# Fitting an antibody to a MoaD strand surface

A protein surface that mixes greasy and polar side chains poses an awkward chemical problem: a binder has to cover the hydrophobic ones without stranding their polar neighbours away from water. The site here, on the molybdopterin synthase sulfur carrier subunit (MoaD) from Caldisericota, offered such a mixture across its strands and loops. The binder was an antibody Fv.

Target sequence: MKVNLLFFGEAKTIMKQDSIEIEFKGSNIKDLKTFLLKENPKLCNILENSMFAVNMEYRSLDAELKNGDTVAVIPPVEGG

Starting Fv: VH: QVQLQHSGGGLEQPGGSLRISCAASGFTFKHYYMSWVRQAPGKGLQWVSTIDPKGTTMHYADSVRGRFTVSRDTSKNMVYLQMNSLRVEDTALYYCVKLNPLEAFWGQGTLVTVSS VL: DIQMTQSPATLSVSPGETVTLSCRASQSIFPSLAWYRHKAGQAPMILVSGASTRASGAPARFSGSGYGTEFTLTITSLQSEDFAVYYCLQSANPRITFGQGTKVEVK

The predicted pose of the binder on its target:
């Protein structure tokens, strides 16, 4: 499955880019989260508390993804 | 740094047509939703339309549906708004906007004036 | 569509005062709320994104808070450039919407 990822806050810093297209095995946000942790273990604490938006709408981890979806990784706000 | 450069604004008569454009740079254009927002003289900010990253899903405010068409060209990093059947109430400063779920990034806008 | 309601509509205050502006959404939108300062003839300036994150380049006197449907912008020690119109924006779906604006004017 191919998705377009947008990274914010510290996730953007860790990934060293604000957006990327990826391909992964899975069907939902939980599977995507598992893939991202495997590819970049430094995301561990960030992803545990991040919100996810699919096509600009926030979704739970069991939300289904479709090929070509845009998924935003939104970590918690620090200091505020 | 995100830059959104507008062009194509001007004066038209009611019932006329105009196309305005926005050149994007400083980000991976093909990954982002883009919007048009306008402000009529003495009024607040009003959303006009949104287009998805692939340019296949478009959304319109009720006041412009059927008259305006948003489009994008990924090879040129351009967003367009085709405005047909113009009305006096479409007179506004039109902004091209880069979207994400947290905020909007704005250009300087282009003025569209509709009067007889 | 998600309706955004700002209050008050107009606020008359003196330089150096502290003010709080309110924004209410018709449904839960956290964290997809941003605040903008808008001066006539200029692009809106982002002040706060993600409900509470001060934007890069925004003065430290601006702070945002809120959750669910209720959001506030606080401006401590108003400066001359702060007499402007302020908008809240929701971006929780592609049909983004603005509040009607709060005009902050000199008393």

Every structure and binding effect described here was predicted by computer, not measured. Heavy-chain residues carry H:, light-chain residues carry L:, and target residues have no prefix. Numbering runs sequentially along each chain. Each design was built on and compared with the best one so far, called the reference, which was initially the starting Fv.

## The heavy-chain loops and the strands

H:H31→Y underperformed the reference in silico. The histidine, in CDR-H1, had rested against N4, S19 and I20 and hydrogen-bonded to S19. The tyrosine design could not be placed reliably on the target. Tyrosine is longer and carries its polar group at the tip, so it may have been unable to reproduce that bond.

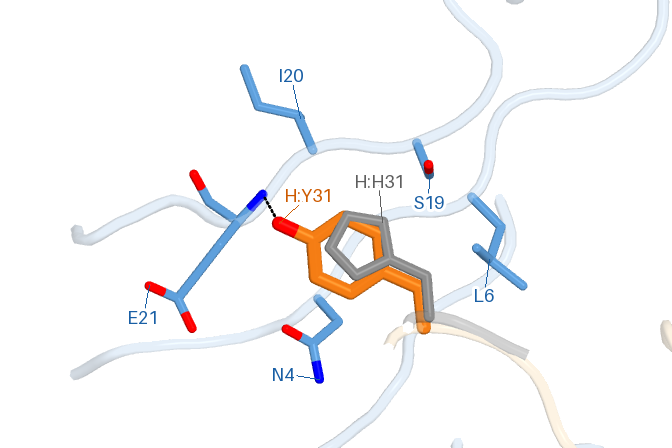
H:H31→Y near N4, S19 and I20, with the old side chain gray, the new one orange and target residues blue, as in all close-ups. These views use one predicted model apiece and draw its polar contacts as dashes; the text counts only contacts that most of the models share.

With H:P101→I, the design underperformed by a wide margin. This CDR-H3 proline had nestled among F8, A53, M56, A72 and I74, the hydrophobic middle of the site. Isoleucine is hydrophobic too, yet no dependable binding mode emerged. The compact ring and its restraint on the backbone probably mattered beyond greasiness alone.

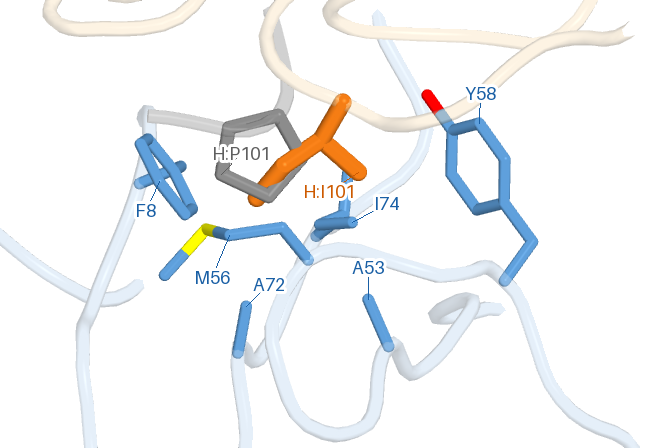
H:P101→I among F8, A53, M56, A72 and I74.

Back in CDR-H1, H:Y32→M underperformed. The tyrosine had lain against L6 and S19, and the methionine left the complex uncertain. A flexible chain may be a poor substitute for a flat ring on this stretch of strand.

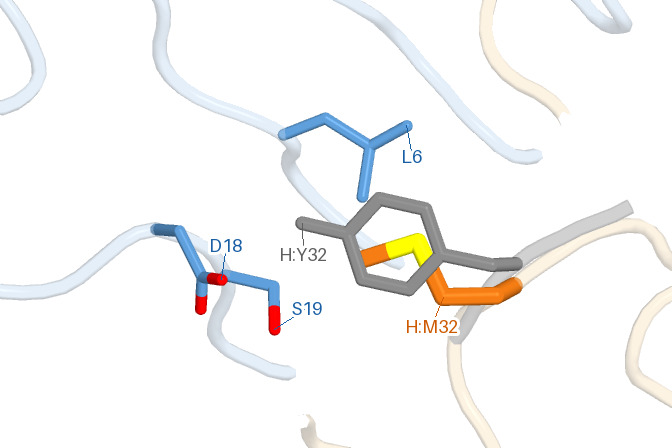
H:Y32→M beside L6, D18 and S19.

## Both chains around M56 and Y58

The light-chain combination L:T53→S + L:S91→G + L:P94→H + L:I96→T also underperformed. In CDR-L3, L:P94 had pressed on M56, which L:S91 and L:I96 only brushed, while L:T53 grazed V77. The new contacts were unresolved. Thinning the nonpolar cover around M56 could have hurt, though no individual change could be blamed.

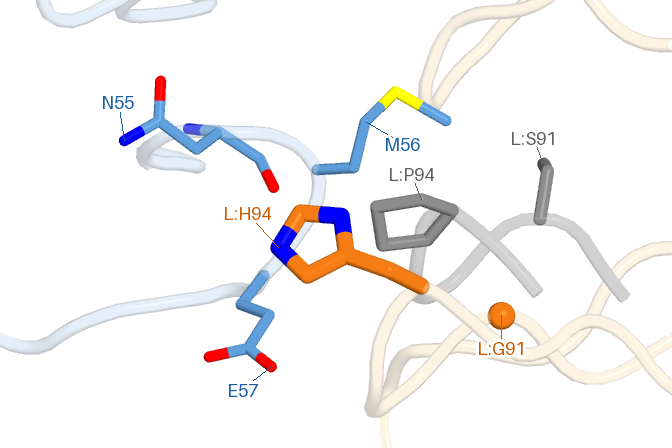
L:P94→H and L:S91→G near N55, M56 and E57.

H:Y32→L + H:P53→N + H:P101→W underperformed severely, and its position on the target was unclear. It removed the ring on L6 and S19, a proline skimming T70, and the proline in the hydrophobic middle. Tryptophan seemed an unlikely fit for that last space, but the other changes may have contributed.

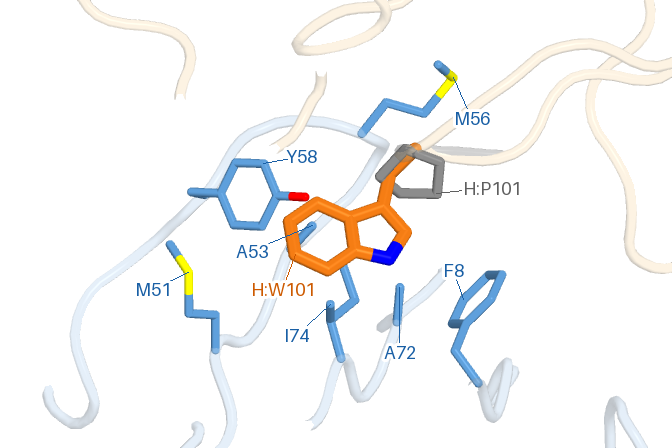
H:P101→W, overlaid on the reference pose, among F8, A53, M56, A72 and I74.

For H:Y33→I + H:N100→R + L:I29→L, the result was again heavy underperformance. H:Y33 had covered N55 and M56, H:N100 had leaned on F8, and L:I29 had made no persistent contact. Without a trustworthy model, the lost ring and the long, charged side chain beside F8 were both plausible causes.

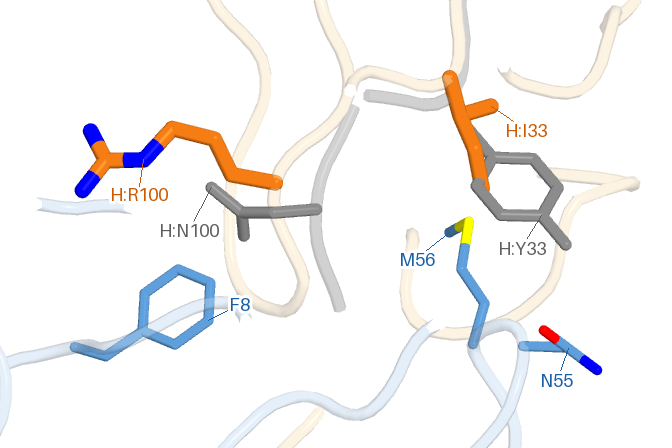
H:Y33→I and H:N100→R, overlaid on the reference pose, near F8, N55 and M56.

L:P31→Y + L:S32→P + L:A92→P + L:I96→D greatly underperformed. In CDR-L1, L:P31 had sat against M51 and Y58, and L:S32 had hydrogen-bonded to Y58. L:A92 and L:I96 had lain at the fringe of M56. No clear arrangement replaced these contacts. Proline lacks serine's hydroxyl and backbone NH, and aspartate would bring charge near M56, so there were several possible penalties.

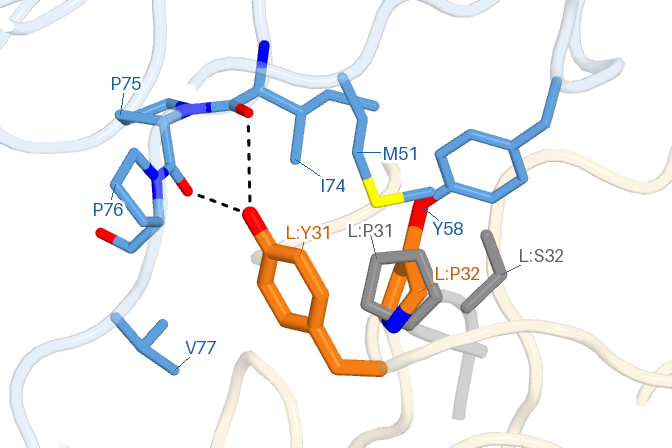
L:P31→Y and L:S32→P near M51, Y58 and I74.

Spanning both chains, H:L99→M + H:P101→W + L:P31→I underperformed badly and gave no reliable complex. The original residues had touched M56, the hydrophobic middle, and M51 with Y58, respectively. Every design replacing H:P101 had now lost heavily, which made the tryptophan a suspect and left the other two changes hard to judge.

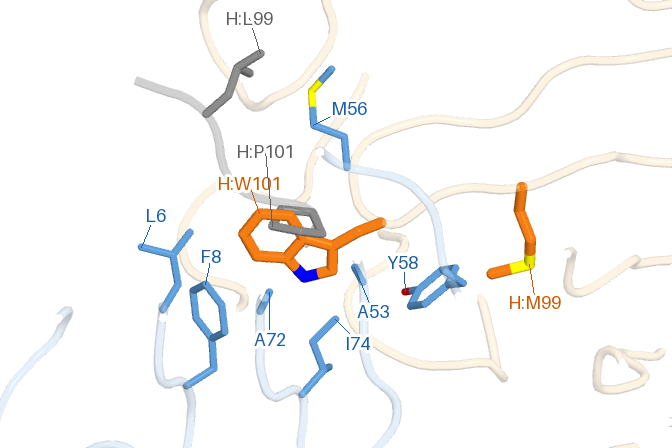
H:P101→W and H:L99→M near F8, A53, M56 and I74.

## The rim of the site

On its own, L:G50→F underperformed dramatically. This CDR-L2 glycine had only grazed V77, and the phenylalanine design found no convincing placement. A faint contact need not mean spare room: the ring may have crowded the target or the neighbouring antibody loops.

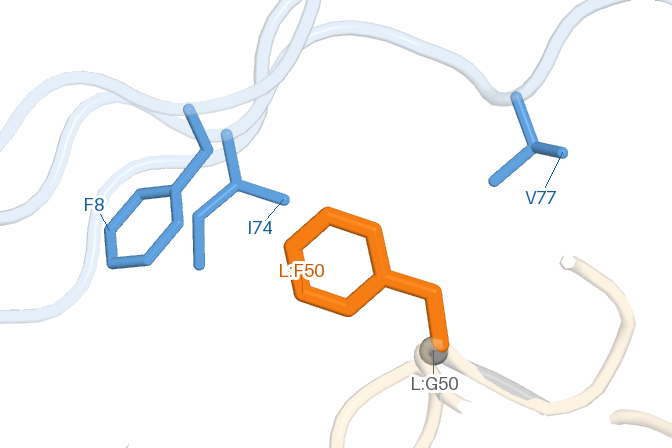
L:G50→F, overlaid on the reference pose, near F8, I74 and V77.

H:Y32→R + L:P31→W + L:G50→L + L:A92→E likewise underperformed by a long way. It disturbed contacts with L6 and S19 on one side and M51 and Y58 on the other. It also filled the glycine position again and put an acid at L:A92, close to the target's E57. Crowding or charge repulsion might explain the loss, but the geometry remained undetermined.

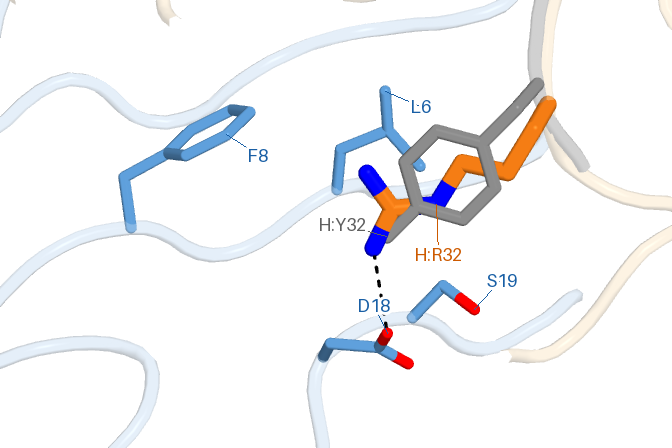
H:Y32→R beside L6, F8, D18 and S19.

The set H:N100→M + L:F30→M + L:P31→E + L:T53→I strongly underperformed. H:N100 had contacted F8, L:P31 had met M51 and Y58, and L:F30 and L:T53 had made only glancing contacts. No firm model resulted. Placing glutamate against M51 could have been costly, since a methionine offers nothing to offset its charge.

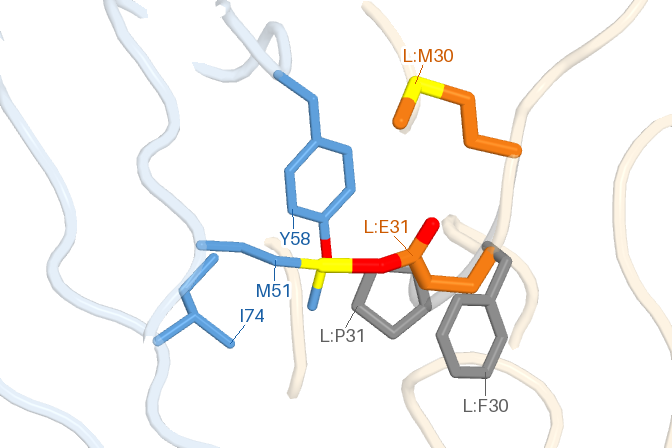
L:P31→E and L:F30→M near M51, Y58 and I74.

H:Y32→D underperformed, with no settled position on the target. A short acid could hardly cover L6 as tyrosine had, and the target's D18 lay nearby. Like the methionine result, this suggested that a broad ring suited the spot.

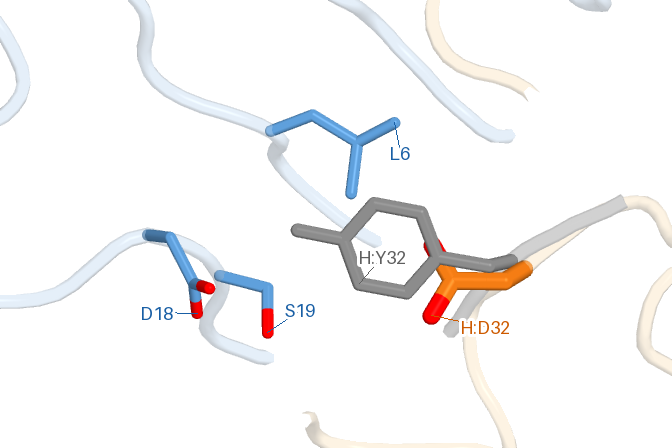
H:Y32→D, overlaid on the reference pose, beside L6, D18 and S19.

In CDR-H2, H:P53→Y underperformed steeply. The proline had only skimmed T70, and the variant's contacts could not be established. So small a lost contact did not explain the result; added bulk or an altered loop shape might.

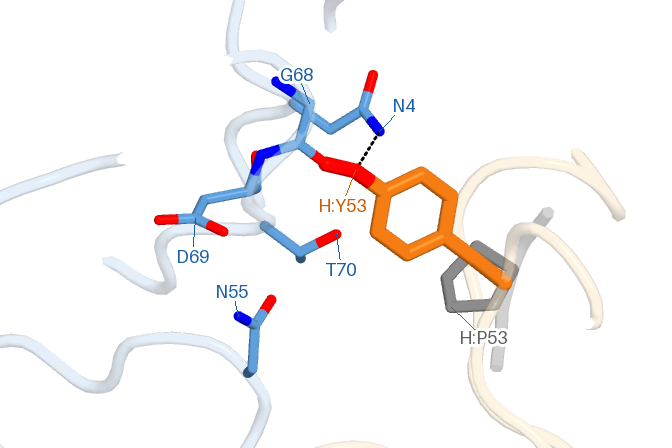
H:P53→Y near N4, N55, G68 and T70.

Together, H:T28→D + H:H31→R + L:A92→S underperformed the reference. H:T28 had been marginally in touch with S19, and L:A92 with M56 and E57. The clearest sacrifice was the histidine that bonded to S19. The complex was again ambiguous, consistent with the earlier tyrosine result, although the arginine's effect was not isolated.

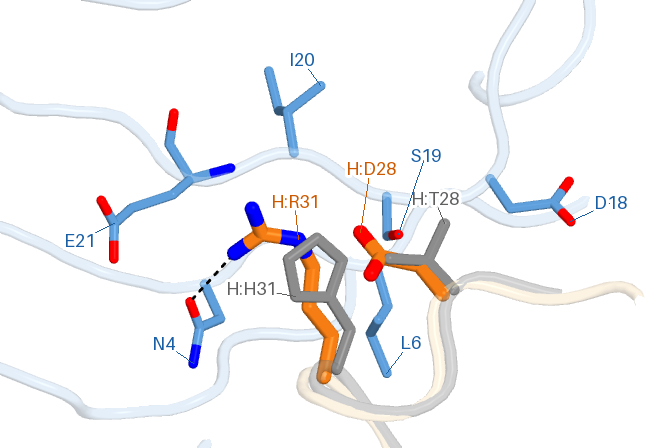
H:H31→R and H:T28→D near N4, D18, S19 and I20.

## CDR-L1 and the M51 patch

L:P31→L outperformed the reference in silico by a wide margin. The leucine kept the contact with M51 and gave up the one with Y58. Meanwhile L:F30, L:S32 and L:A92 all settled against Y58, and L:N93 stopped packing against E57. Leucine suits a methionine partner, and removing the proline may have let the neighbouring residues close around the target's tyrosine. This design became the reference.

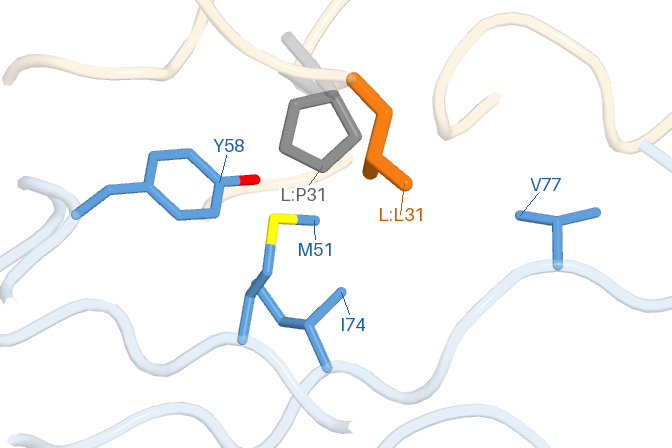
L:P31→L near M51, Y58, I74 and V77.

Built on it, H:Y33→F + L:F30→Q + L:L31→I + L:N93→T outperformed in turn. The isoleucine held M51 and also reached I74, which H:P101 ceased to pack against. The glutamine lay on M51 and Y58, as L:F30 had in the reference. H:F33 still covered N55 and M56 but lacked the tyrosine's hydrogen bond to N55. L:T93 only brushed M56 and E57, where the asparagine had made a backbone hydrogen bond with M56.

Those bonds were therefore dispensable in this combination. Wider hydrophobic contact from L:I31 may have helped, though its presence in an earlier losing design showed that it guaranteed nothing. All four changes were carried forward.

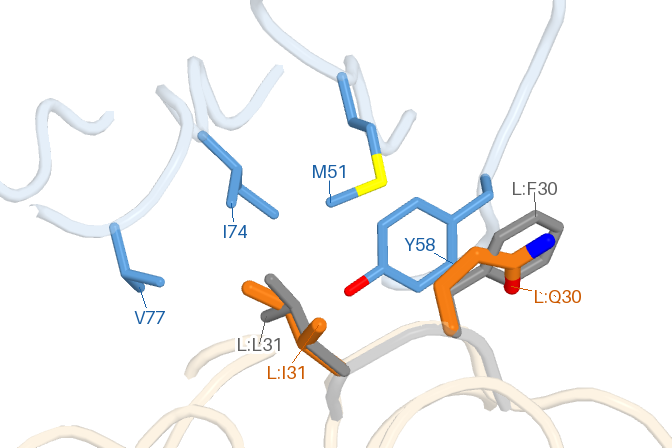
L:L31→I and L:F30→Q near M51, Y58, I74 and V77.

L:I29→V performed about the same as the new reference. Both side chains stayed at the very edge of Y58, so trimming one carbon apparently mattered little. The isoleucine was retained.

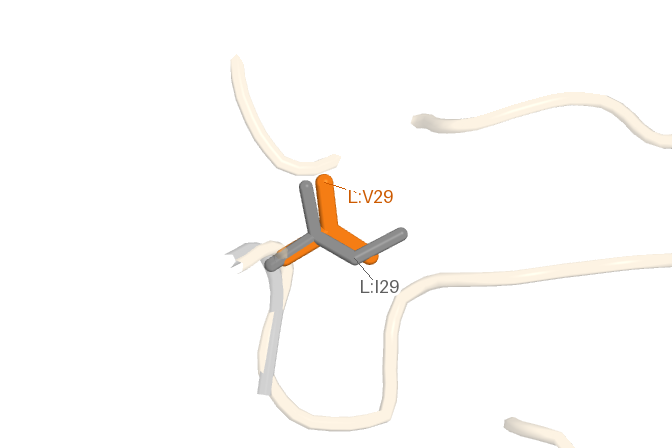
L:I29→V, with no target residue close enough to be drawn.

## The heavy chain around L6 and F8

H:Y32→W + H:K54→S + H:N100→T outperformed the reference in silico. Tryptophan kept the contacts with L6 and S19 and extended to F8 and D18. Threonine rested on F8 as asparagine had, while serine abandoned the lysine's faint touch on N67 and G68. H:P101 regained I74 and lost A53.

A larger aromatic face fitted the pattern at H:32, where every design with a non-aromatic residue had underperformed. Still, the gain belonged to the three changes together, and all were kept.

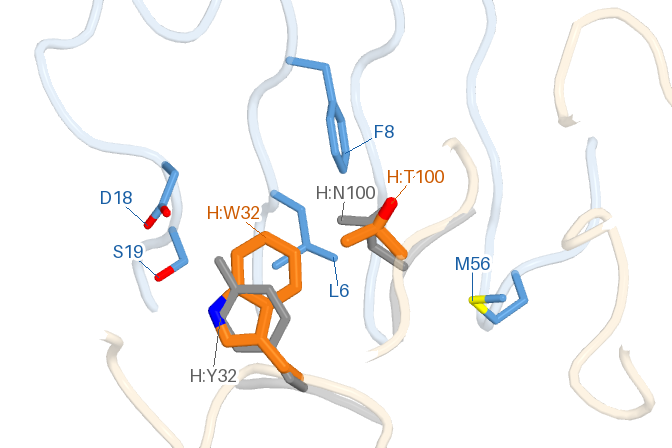
H:Y32→W and H:N100→T near L6, F8, D18 and S19.

## What the target wants

That last design was the best overall. It far outperformed the starting Fv in silico, and its interface was modelled with confidence.

Final Fv: VH: QVQLQHSGGGLEQPGGSLRISCAASGFTFKHWFMSWVRQAPGKGLQWVSTIDPSGTTMHYADSVRGRFTVSRDTSKNMVYLQMNSLRVEDTALYYCVKLTPLEAFWGQGTLVTVSS VL: DIQMTQSPATLSVSPGETVTLSCRASQSIQISLAWYRHKAGQAPMILVSGASTRASGAPARFSGSGYGTEFTLTITSLQSEDFAVYYCLQSATPRITFGQGTKVEVK

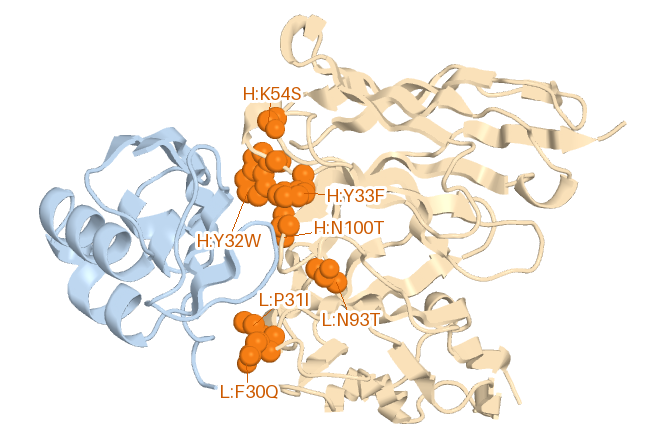
The final complex, with the target pale blue, the binder pale orange and side chains that differ from the start shown as orange spheres.

In the middle of the site, the predictions favored a compact proline at H:101 against F8, M56, A72 and I74. H:L102 helped cover F8 and I74, and a small, uncharged residue at H:100 sat on F8. Along the strands, they favored a broad aromatic at H:32 over L6, beside a histidine at H:31 bonded to S19. Around M56, the preferred designs had an aromatic ring at H:33, with or without a hydroxyl, and nonpolar support from H:L99 and L:P94.

On the light chain, the clearest single gain came from a branched aliphatic side chain at L:31 facing M51: leucine worked alone, and isoleucine in combination. Y58 was enclosed by L:Q30, L:A92 and a hydrogen-bonding L:S32.

The predictions disfavored replacing H:P101 or H:H31, losing the ring at H:32, and putting large rings at L:G50 or H:P53, however peripheral those positions looked. Designs that brought charge next to the hydrophobic residues also fared poorly, though mostly with several changes at once. Overall, the models favored close, uncharged packing, with hydrogen bonds to S19 and Y58 at either side.